The target is the molybdopterin-binding protein from Eggerthellaceae.

Target sequence: MKAPYVGRTGEPLVFEGYASDFDRRITAIQLSLDQGEHWTTYPVEHADADRWVYWHFAYTPREAGAYRLKVRAVNDEGACSPSPAVHAFEVLD

Starting minibinder sequence: MLKLLFIYIPDKPSKEDLNKLQELMKNTKKYLRKGEYEKALKDLKDFFIVVYSNLDEENQEKAVKLFSKQFKKVEKKIQ

Predicted structure:
Amino acid sequence: MKAPYVGRTGEPLVFEGYASDFDRRITAIQLSLDQGEHWTTYPVEHADADRWVYWHFAYTPREAGAYRLKVRAVNDEGACSPSPAVHAFEVLD
Amino acid sequence: MLKLLFIYIPDKPSKEDLNKLQELMKNTKKYLRKGEYEKALKDLKDFFIVVYSNLDEENQEKAVKLFSKQFKKVEKKIQ
Repeated sequence: MKAPYVGRTGEPLVFEGYASDFDRRITAIQLSLDQGEHWTTYPVEHADADRWVYWHFAYTPREAGAYRLKVRAVNDEGACSPSPAVHAFEVLD
Repeated sequence: MLKLLFIYIPDKPSKEDLNKLQELMKNTKKYLRKGEYEKALKDLKDFFIVVYSNLDEENQEKAVKLFSKQFKKVEKKIQ
């Protein structure tokens, strides 16, 4: 059983996940809440191509509505994921 | 050989699935380095199955597209 991803304005939500580029080290995780127009970059410490990168992100929404968090990885050659992952959630007043 | 493979697992997978993912990734890389492409493909497909089972439908569709491209790259080496 999986809880719906529903939040409320003014309350923090936490997102988490894992990433790998298989053959390359992931050096950063990038997140966007605006459909990929702007990306916030979080460097990955102690990058290791043989380990999954755990990431987490806290966000406190100010407006109700439907949201999509996009997540992508940056590897040690500076390349980004071509198809960002999506975390859909809803926010209530 | 495998490029820009991004795998996102939105819920925390079980300890068992995390171990499988790490083991399968290591073994796939090992077989690719040794040129044992049939074994690499098998482990890569098993790896995909665990990833797929941990994703919602939208992210499953992205994973299928991404992994299919990688499967074809390895399959060409077998032929």

All structures and binding outcomes here are computed from models of the complex, and none is measured.

The first design puts arginine in place of the binder's Ile9 and glutamate in place of its Asn59. In the starting design, Ile9 lies in the strand and rests against the target's Trp52, while Asn59, in the third helix, hydrogen-bonds to the backbone of target Val86. The result is a predicted loss, and the starting design remains the incumbent. The variant cannot be placed reliably on the target, so there are no new contacts to show which added charge is responsible.

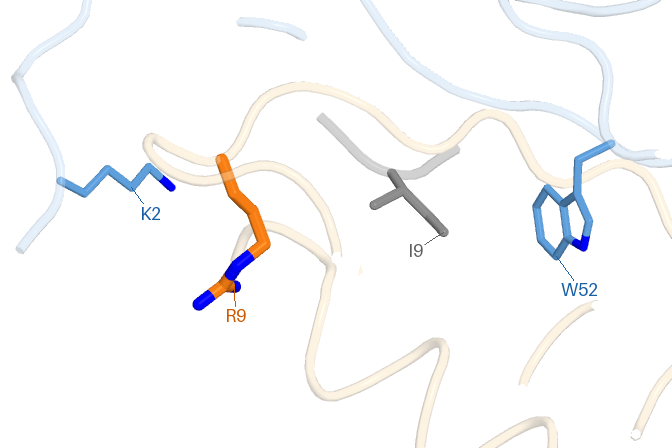
Arginine in place of Ile9, overlaid on the earlier design's pose near target Lys2 and Trp52, with the old side chain gray, the new one orange and target residues blue. The close-ups each come from a single predicted structure, whose polar contacts are dashed; the text follows the consensus of the predictions, so the two can differ.

The next design has threonine in place of Ile9 and valine in place of Lys12, a loop residue that only grazes the target's Glu16. Together the edits are expected to reduce affinity. Val12 meets target Glu16 and Tyr18 and makes a backbone hydrogen bond with target Met1, but Thr9 gives up the contact isoleucine has with target Trp52. Losing that nonpolar packing may outweigh what the loop picks up.

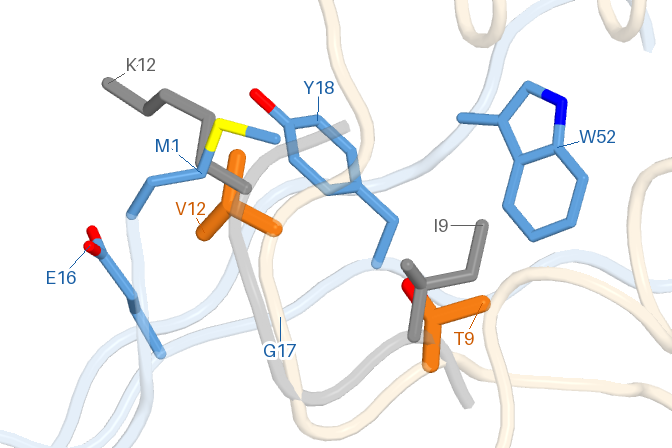
Threonine in place of Ile9 and valine in place of Lys12, with target Met1, Glu16, Tyr18 and Trp52.

Alanine in place of Met25 comes with arginine in place of Lys62. Met25 reaches from the first helix to the target's Phe22, Asp50 and Trp52, whereas Lys62, in the third helix, brushes target Ser83, Pro84 and Val86. A predicted loss follows. Ala25 reaches only Phe22, and Arg62 is as peripheral as the lysine, so the likelier cause is the space left by removing most of the methionine side chain.

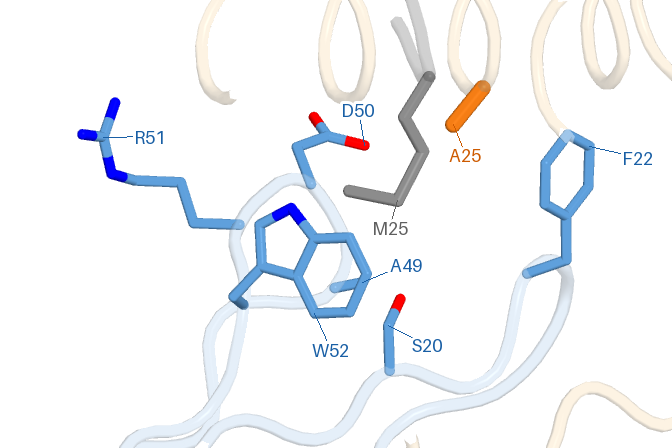
Alanine in place of Met25, among target Phe22, Asp50, Arg51 and Trp52.

Another design carries glutamine in place of Leu5 and methionine in place of Lys29. Leu5, in the N-terminal loop, lies against the target's Phe22 and bonds through its backbone to target Asp21. Lys29, in the first helix, also touches Phe22, hydrogen-bonds to the target backbone at Phe22 and Ala49, and forms a salt bridge with target Asp50. The pair is expected to reduce affinity. Gln5 shifts to target Pro82, and Met29 touches target Phe22 and Asp23 with none of the lysine's polar bonds. Either change could account for the result.

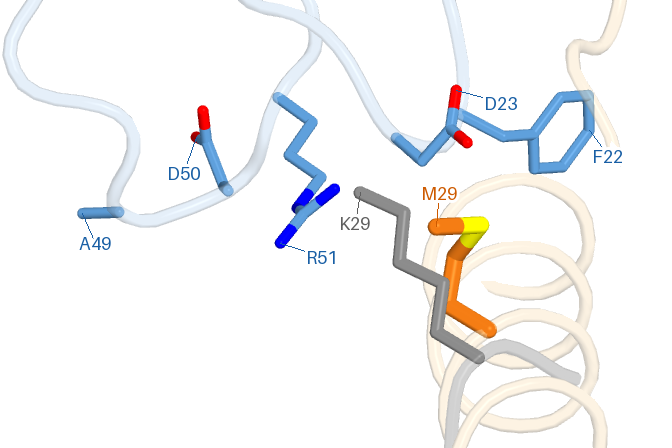
Methionine in place of Lys29, with target Phe22, Asp23, Ala49 and Asp50.

Three edits come together next: arginine in place of Phe6, valine in place of Tyr8 and tyrosine in place of Phe47. Phe6, just before the strand, touches the target's Ala73 and Ser81. Tyr8, within the strand, touches target Ala85, and Phe47, in the second helix, meets target Phe22 and Trp52. This is a large predicted gain, and the design becomes the incumbent with all three edits.

Arg6 forms a salt bridge with target Asp21, lies along target Asn75, Ala79, Cys80 and Ser81, and hydrogen-bonds to the Cys80 backbone. Val8 settles among target Trp55, Val71, Arg72, Ala73 and Ala85, where a small branched side chain plausibly fits better than a ring. Tyr47 keeps the aromatic packing and adds a hydrogen bond to Trp52. Each change looks helpful, but their shares cannot be separated.

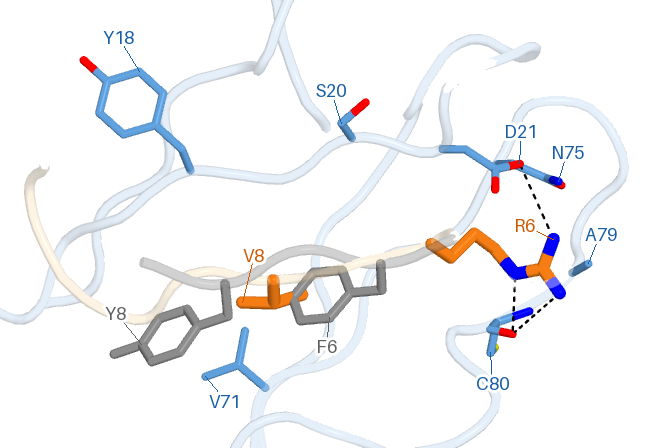
Arginine in place of Phe6 and valine in place of Tyr8, with target Asp21, Val71, Asn75, Ala79 and Cys80.

Phenylalanine in place of Leu66 alters a third-helix position that has no lasting contact with the target. The edit is expected to reduce affinity. Phe66 makes no lasting contact either, and the binder's Asn59 loses its packing against target Ala85. The larger ring may shift the helix, though the contacts offer no direct explanation.

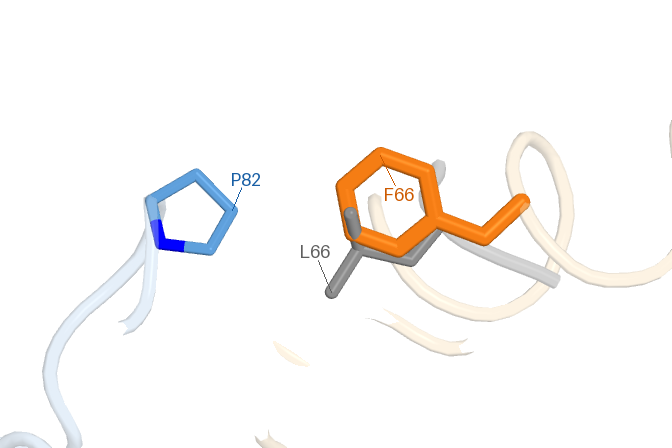
Phenylalanine in place of Leu66, shown with target Pro82.

The following design has tyrosine in place of both Ile7 and Met25. In the incumbent, Ile7 pairs its strand backbone with the target's Ser20 and leans on target Trp52, while Met25 touches target Phe22, Asp50 and Arg51. The predicted loss is large. No dependable arrangement of the complex emerges. Rigid rings may crowd sites that suit aliphatic side chains, but neither edit is tested alone.

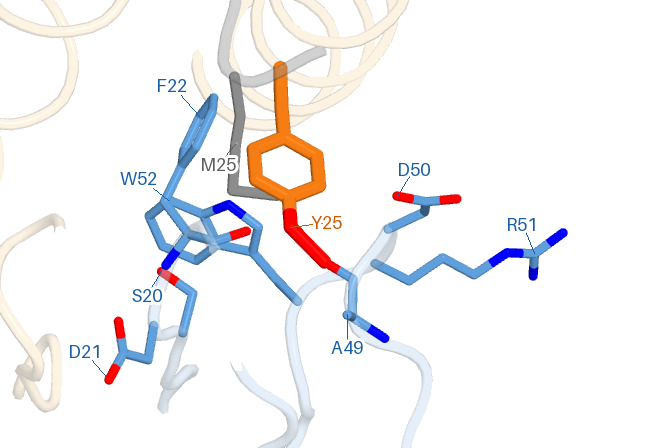
Tyrosine in place of Met25, with target Phe22, Asp50, Arg51 and Trp52.

Lysine in place of Tyr47 changes the residue that lies against the target's Phe22 and Trp52 and hydrogen-bonds to the latter. This single edit is expected to reduce affinity sharply. The model no longer settles on a binding mode, probably because a flexible, charged side chain is a poor substitute for a ring beside these aromatic residues.

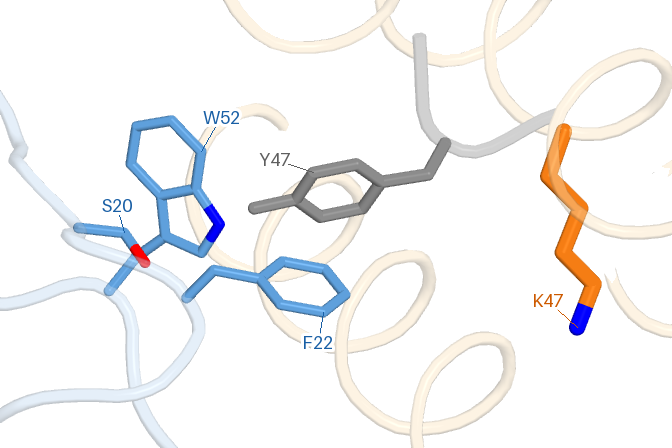
Lysine in place of Tyr47, overlaid on the earlier design's pose with target Ser20, Phe22 and Trp52.

Alanine in place of Asp11 is paired with phenylalanine in place of Tyr47. Asp11, in the loop after the strand, forms a salt bridge with the target's Lys2 and hydrogen-bonds to the target backbone at Ala3 and Glu16. Tyr47 has its ring against target Phe22 and Trp52. The design gives a large predicted loss. Ala11 has no persistent contact, and Phe47 retains the packing without the hydrogen bond to Trp52. Polar bonds probably matter at one or both sites.

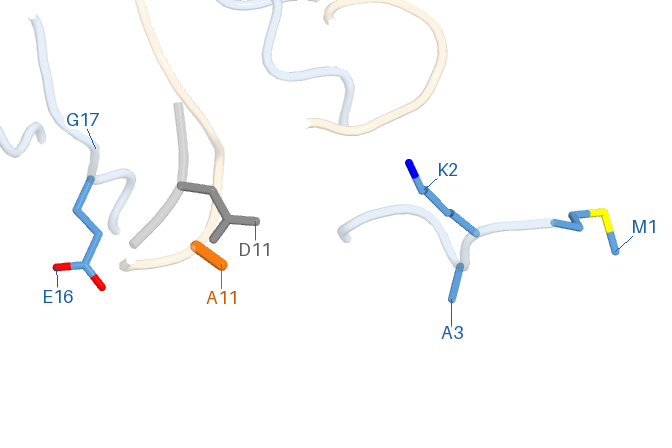
Alanine in place of Asp11, with target Lys2, Ala3 and Glu16.

Next is arginine in place of Val51, a second-helix residue that sits against the target's Trp52. A large predicted loss results, and the binder's position on the target becomes uncertain. A long, charged side chain likely cannot be accommodated where the compact valine meets the indole ring.

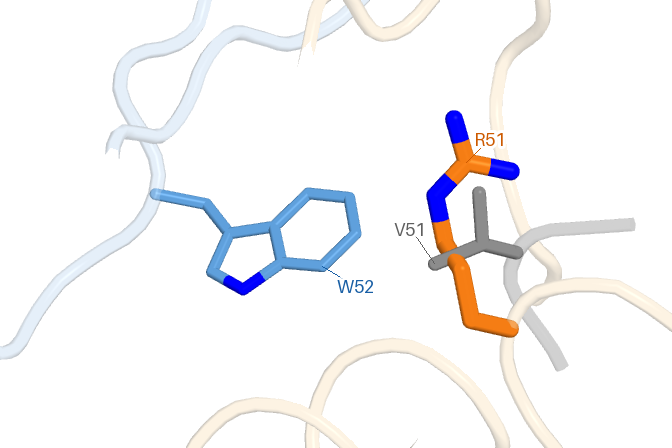
Arginine in place of Val51, beside target Trp52.

In the first helix, methionine in place of Leu18 accompanies glutamate in place of Gln22. Leu18 touches the target's Tyr18, and Gln22 touches the target's Arg51. These edits are expected to enhance affinity, and both are carried forward in the new incumbent. Met18 keeps the Tyr18 contact and extends to target Trp52. Glu22 forms a salt bridge with Arg51 and a hydrogen bond to the Trp52 backbone. The longer reach of methionine and the complementary charge of glutamate are both plausible contributors.

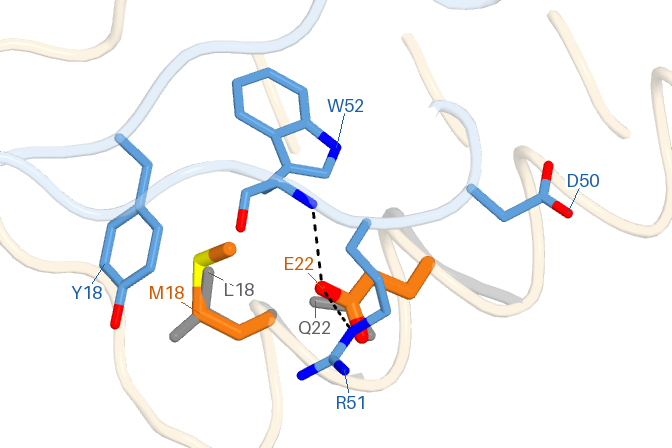
Glutamate in place of Gln22 and methionine in place of Leu18, with target Tyr18, Asp50, Arg51 and Trp52.

Lysine in place of Ile9 is made on its own. In the incumbent, Ile9 pairs its backbone with the target's Tyr18 and presses its side chain against target Trp52. The outcome is a large predicted loss. Lys9 holds the backbone bond but leaves Trp52, and the neighboring binder Pro10 comes away from target Trp55 and Ala85. This suggests that the strand needs nonpolar packing here as well as backbone pairing.

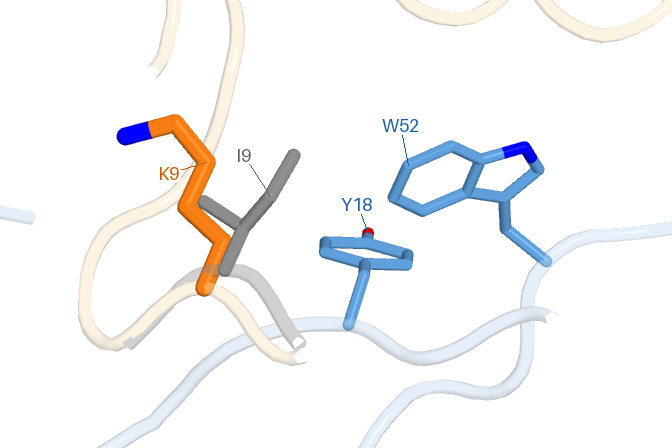
Lysine in place of Ile9, with target Tyr18 and Trp52.

Another design combines phenylalanine in place of Ile9, tyrosine in place of Thr28 and asparagine in place of Tyr47. Ile9 contacts the target's Trp52, Thr28 in the first helix contacts target Phe22, and Tyr47 contacts both. The combination is expected to reduce affinity greatly. It yields no trustworthy model of the interface, so the cause is open, although adding rings at two positions and removing one at a third could well spoil the fit around Phe22 and Trp52.

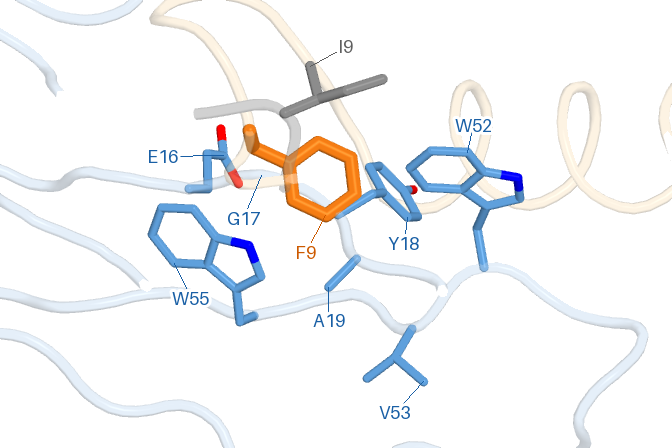
Phenylalanine in place of Ile9, overlaid on the earlier design's pose with target Tyr18, Trp52 and Trp55.

Phenylalanine then goes in place of both Val8 and Met18. Val8 is nested among the target's Trp55, Val71, Arg72 and Ala85, and Met18 spans target Tyr18 and Trp52. This brings a large predicted loss. Phe18 keeps the methionine's partners, but Phe8 loses Arg72, and the binder's Arg6 loses its backbone bond to target Asp21 and its packing against that residue and target Ala79. A ring at position 8 may displace the nearby loop, though an effect of Phe18 cannot be excluded.

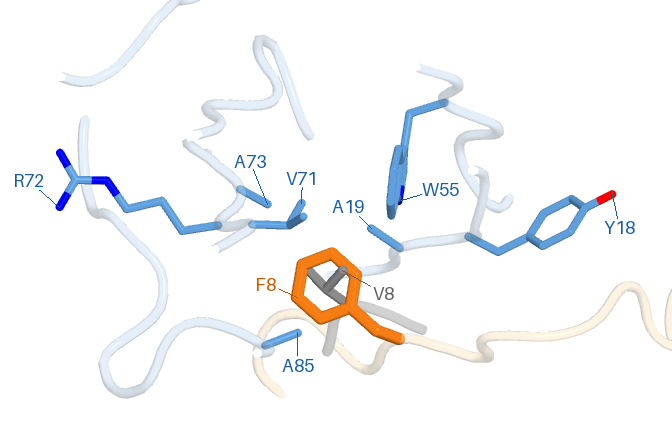
Phenylalanine in place of Val8, with target Trp55, Val71, Arg72 and Ala85.

Tryptophan in place of Leu2 comes with valine in place of Asn59. Leu2 touches the target's Phe22 and bonds through its backbone to target Asp23, while Asn59 touches target Ala85 and bonds to the backbone of target Val86. The edits are expected to reduce affinity substantially. Trp2 only skims Asp23, Val59 has no stable contact, and the binder's Leu5 slips off Phe22. A loosened N-terminal loop and the missing asparagine hydrogen bond may both play a part.

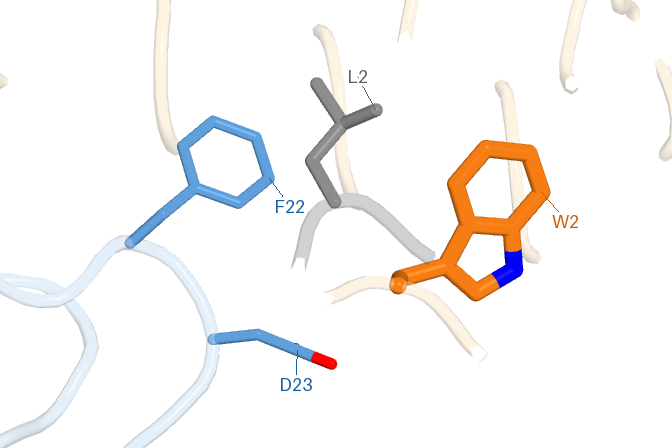
Tryptophan in place of Leu2, with target Phe22 and Asp23.

Glycine in place of Leu4 removes a side chain from the N-terminal loop, at a position with only glancing contact to the target's Asp21. The result is a predicted gain, and this design becomes the incumbent. Gly4 touches Asp21 just as lightly, so the contacts do not explain the difference. Glycine may let the loop adopt its bound shape more easily.

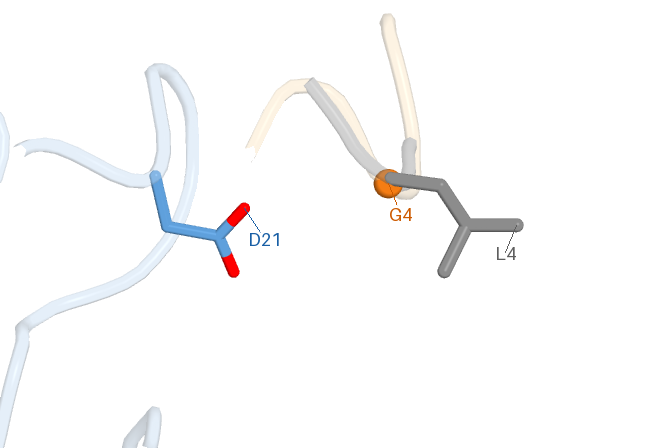
Glycine in place of Leu4, near target Asp21.

Glutamate in place of Lys29 reverses the charge of the residue that pairs with the target's Asp50 and bonds to the target backbone at Phe22 and Ala49. The edit is expected to reduce affinity. Glu29 keeps only the packing against Phe22, and the binder's Met25 loses touch with Asp50. Like methionine earlier, glutamate cannot donate side-chain hydrogen bonds to backbone carbonyls or pair with an aspartate, which suggests that the lysine's amino group is what suits this site.

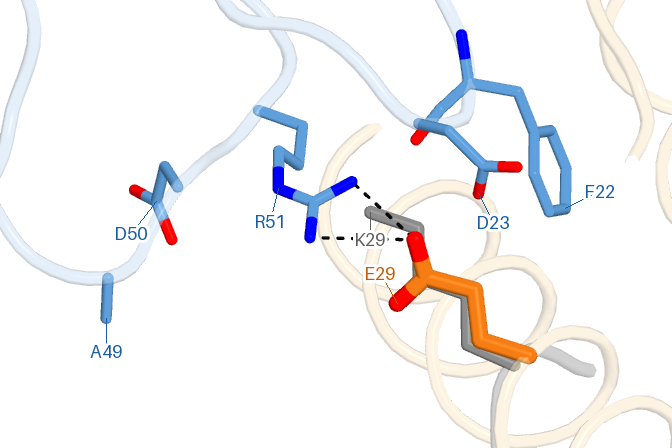
Glutamate in place of Lys29, with target Phe22, Ala49 and Asp50.

A design with three first-helix edits has glutamate in place of Met18, alanine in place of Lys26 and proline in place of Leu32. Met18 lies against the target's Tyr18 and Trp52, Lys26 has no regular target partner, and Leu32 grazes target Phe22. The predicted loss is large, and no reliable placement is found. A charge beside aromatic rings and a proline within a helix are both possible causes.

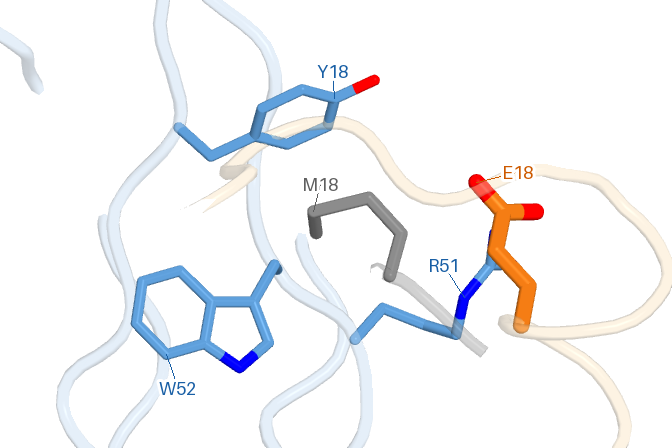
Glutamate in place of Met18, overlaid on the earlier design's pose with target Tyr18, Arg51 and Trp52.

Serine in place of the binder's Met1 is combined with glycine in place of Asp11 and arginine in place of Met25. Met1 contacts the target's Asp23, Asp11 contacts target Lys2, Ala3 and Glu16, and Met25 contacts target Phe22, Asp50 and Arg51. The design shows a predicted loss. Ser1 hydrogen-bonds to Asp23, and Gly11 keeps only the backbone pairing with Glu16. Arg25 bonds to the target backbone at Phe22, Ala49 and Asp50 but no longer touches Arg51. The new bonds apparently do not make up for the contacts given up, which include some at the binder's Arg6 and Pro10.

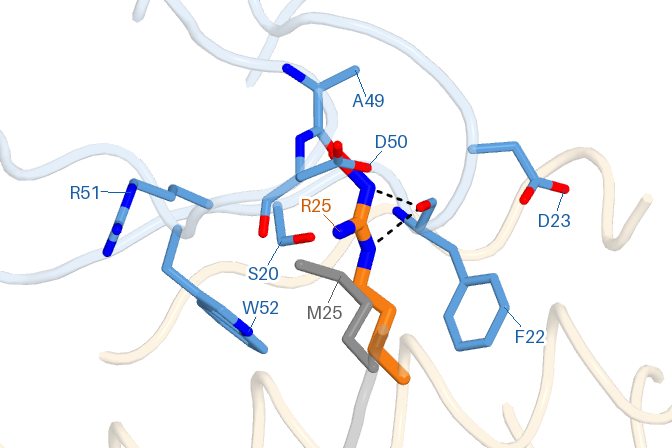
Arginine in place of Met25, with target Phe22, Ala49, Asp50 and Arg51.

The best design overall is the incumbent carrying Gly4, Arg6, Val8, Met18, Glu22 and Tyr47. It represents a large predicted gain over the start, and its interface is modeled with confidence.

Final sequence: MLKGLRIVIPDKPSKEDMNKLEELMKNTKKYLRKGEYEKALKDLKDYFIVVYSNLDEENQEKAVKLFSKQFKKVEKKIQ

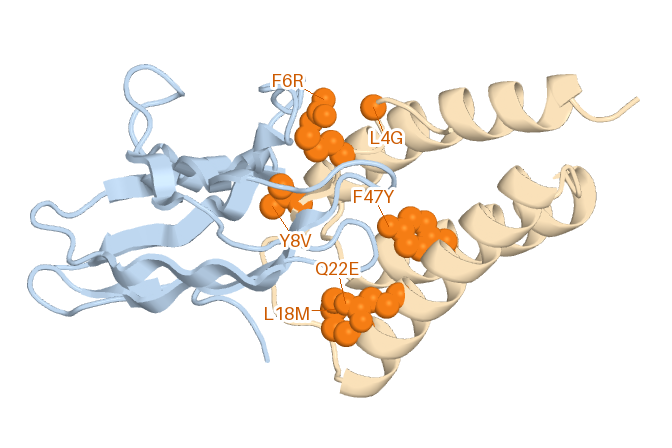
The whole final complex, with the target pale blue, the binder pale orange and the side chains that differ from the start as orange spheres.

The predictions favor a binder that surrounds the target's Phe22 and Trp52 with largely nonpolar side chains. The binder's Leu2, Leu5, Met25, Thr28 and Leu44 cover Phe22, and its Ile7, Ile9, Met18, Leu21 and Val51 cover Trp52. An aromatic residue at binder position 47 spans both, with tyrosine adding a hydrogen bond. The binder's strand and the loop after it pair with the target backbone at Ser20, Tyr18 and Glu16, and the favored designs have a compact valine at position 8, isoleucine at 9 and glycine in the preceding loop at 4.

Around this core, the predictions favor matched charges: binder Arg6 with target Asp21, binder Glu22 with target Arg51, and binder Lys29 with target Asp50. They also favor keeping the binder's Asp11 and Asn59, which hydrogen-bond to the target backbone. The clearest things to avoid in the binder, each seen as a single edit, are a positive charge at position 9, 47 or 51, a negative charge at 29, and phenylalanine at 66. Aromatic rings at 2, 7, 8, 9, 18, 25 or 28 also look unfavorable, although that evidence comes only from combined edits.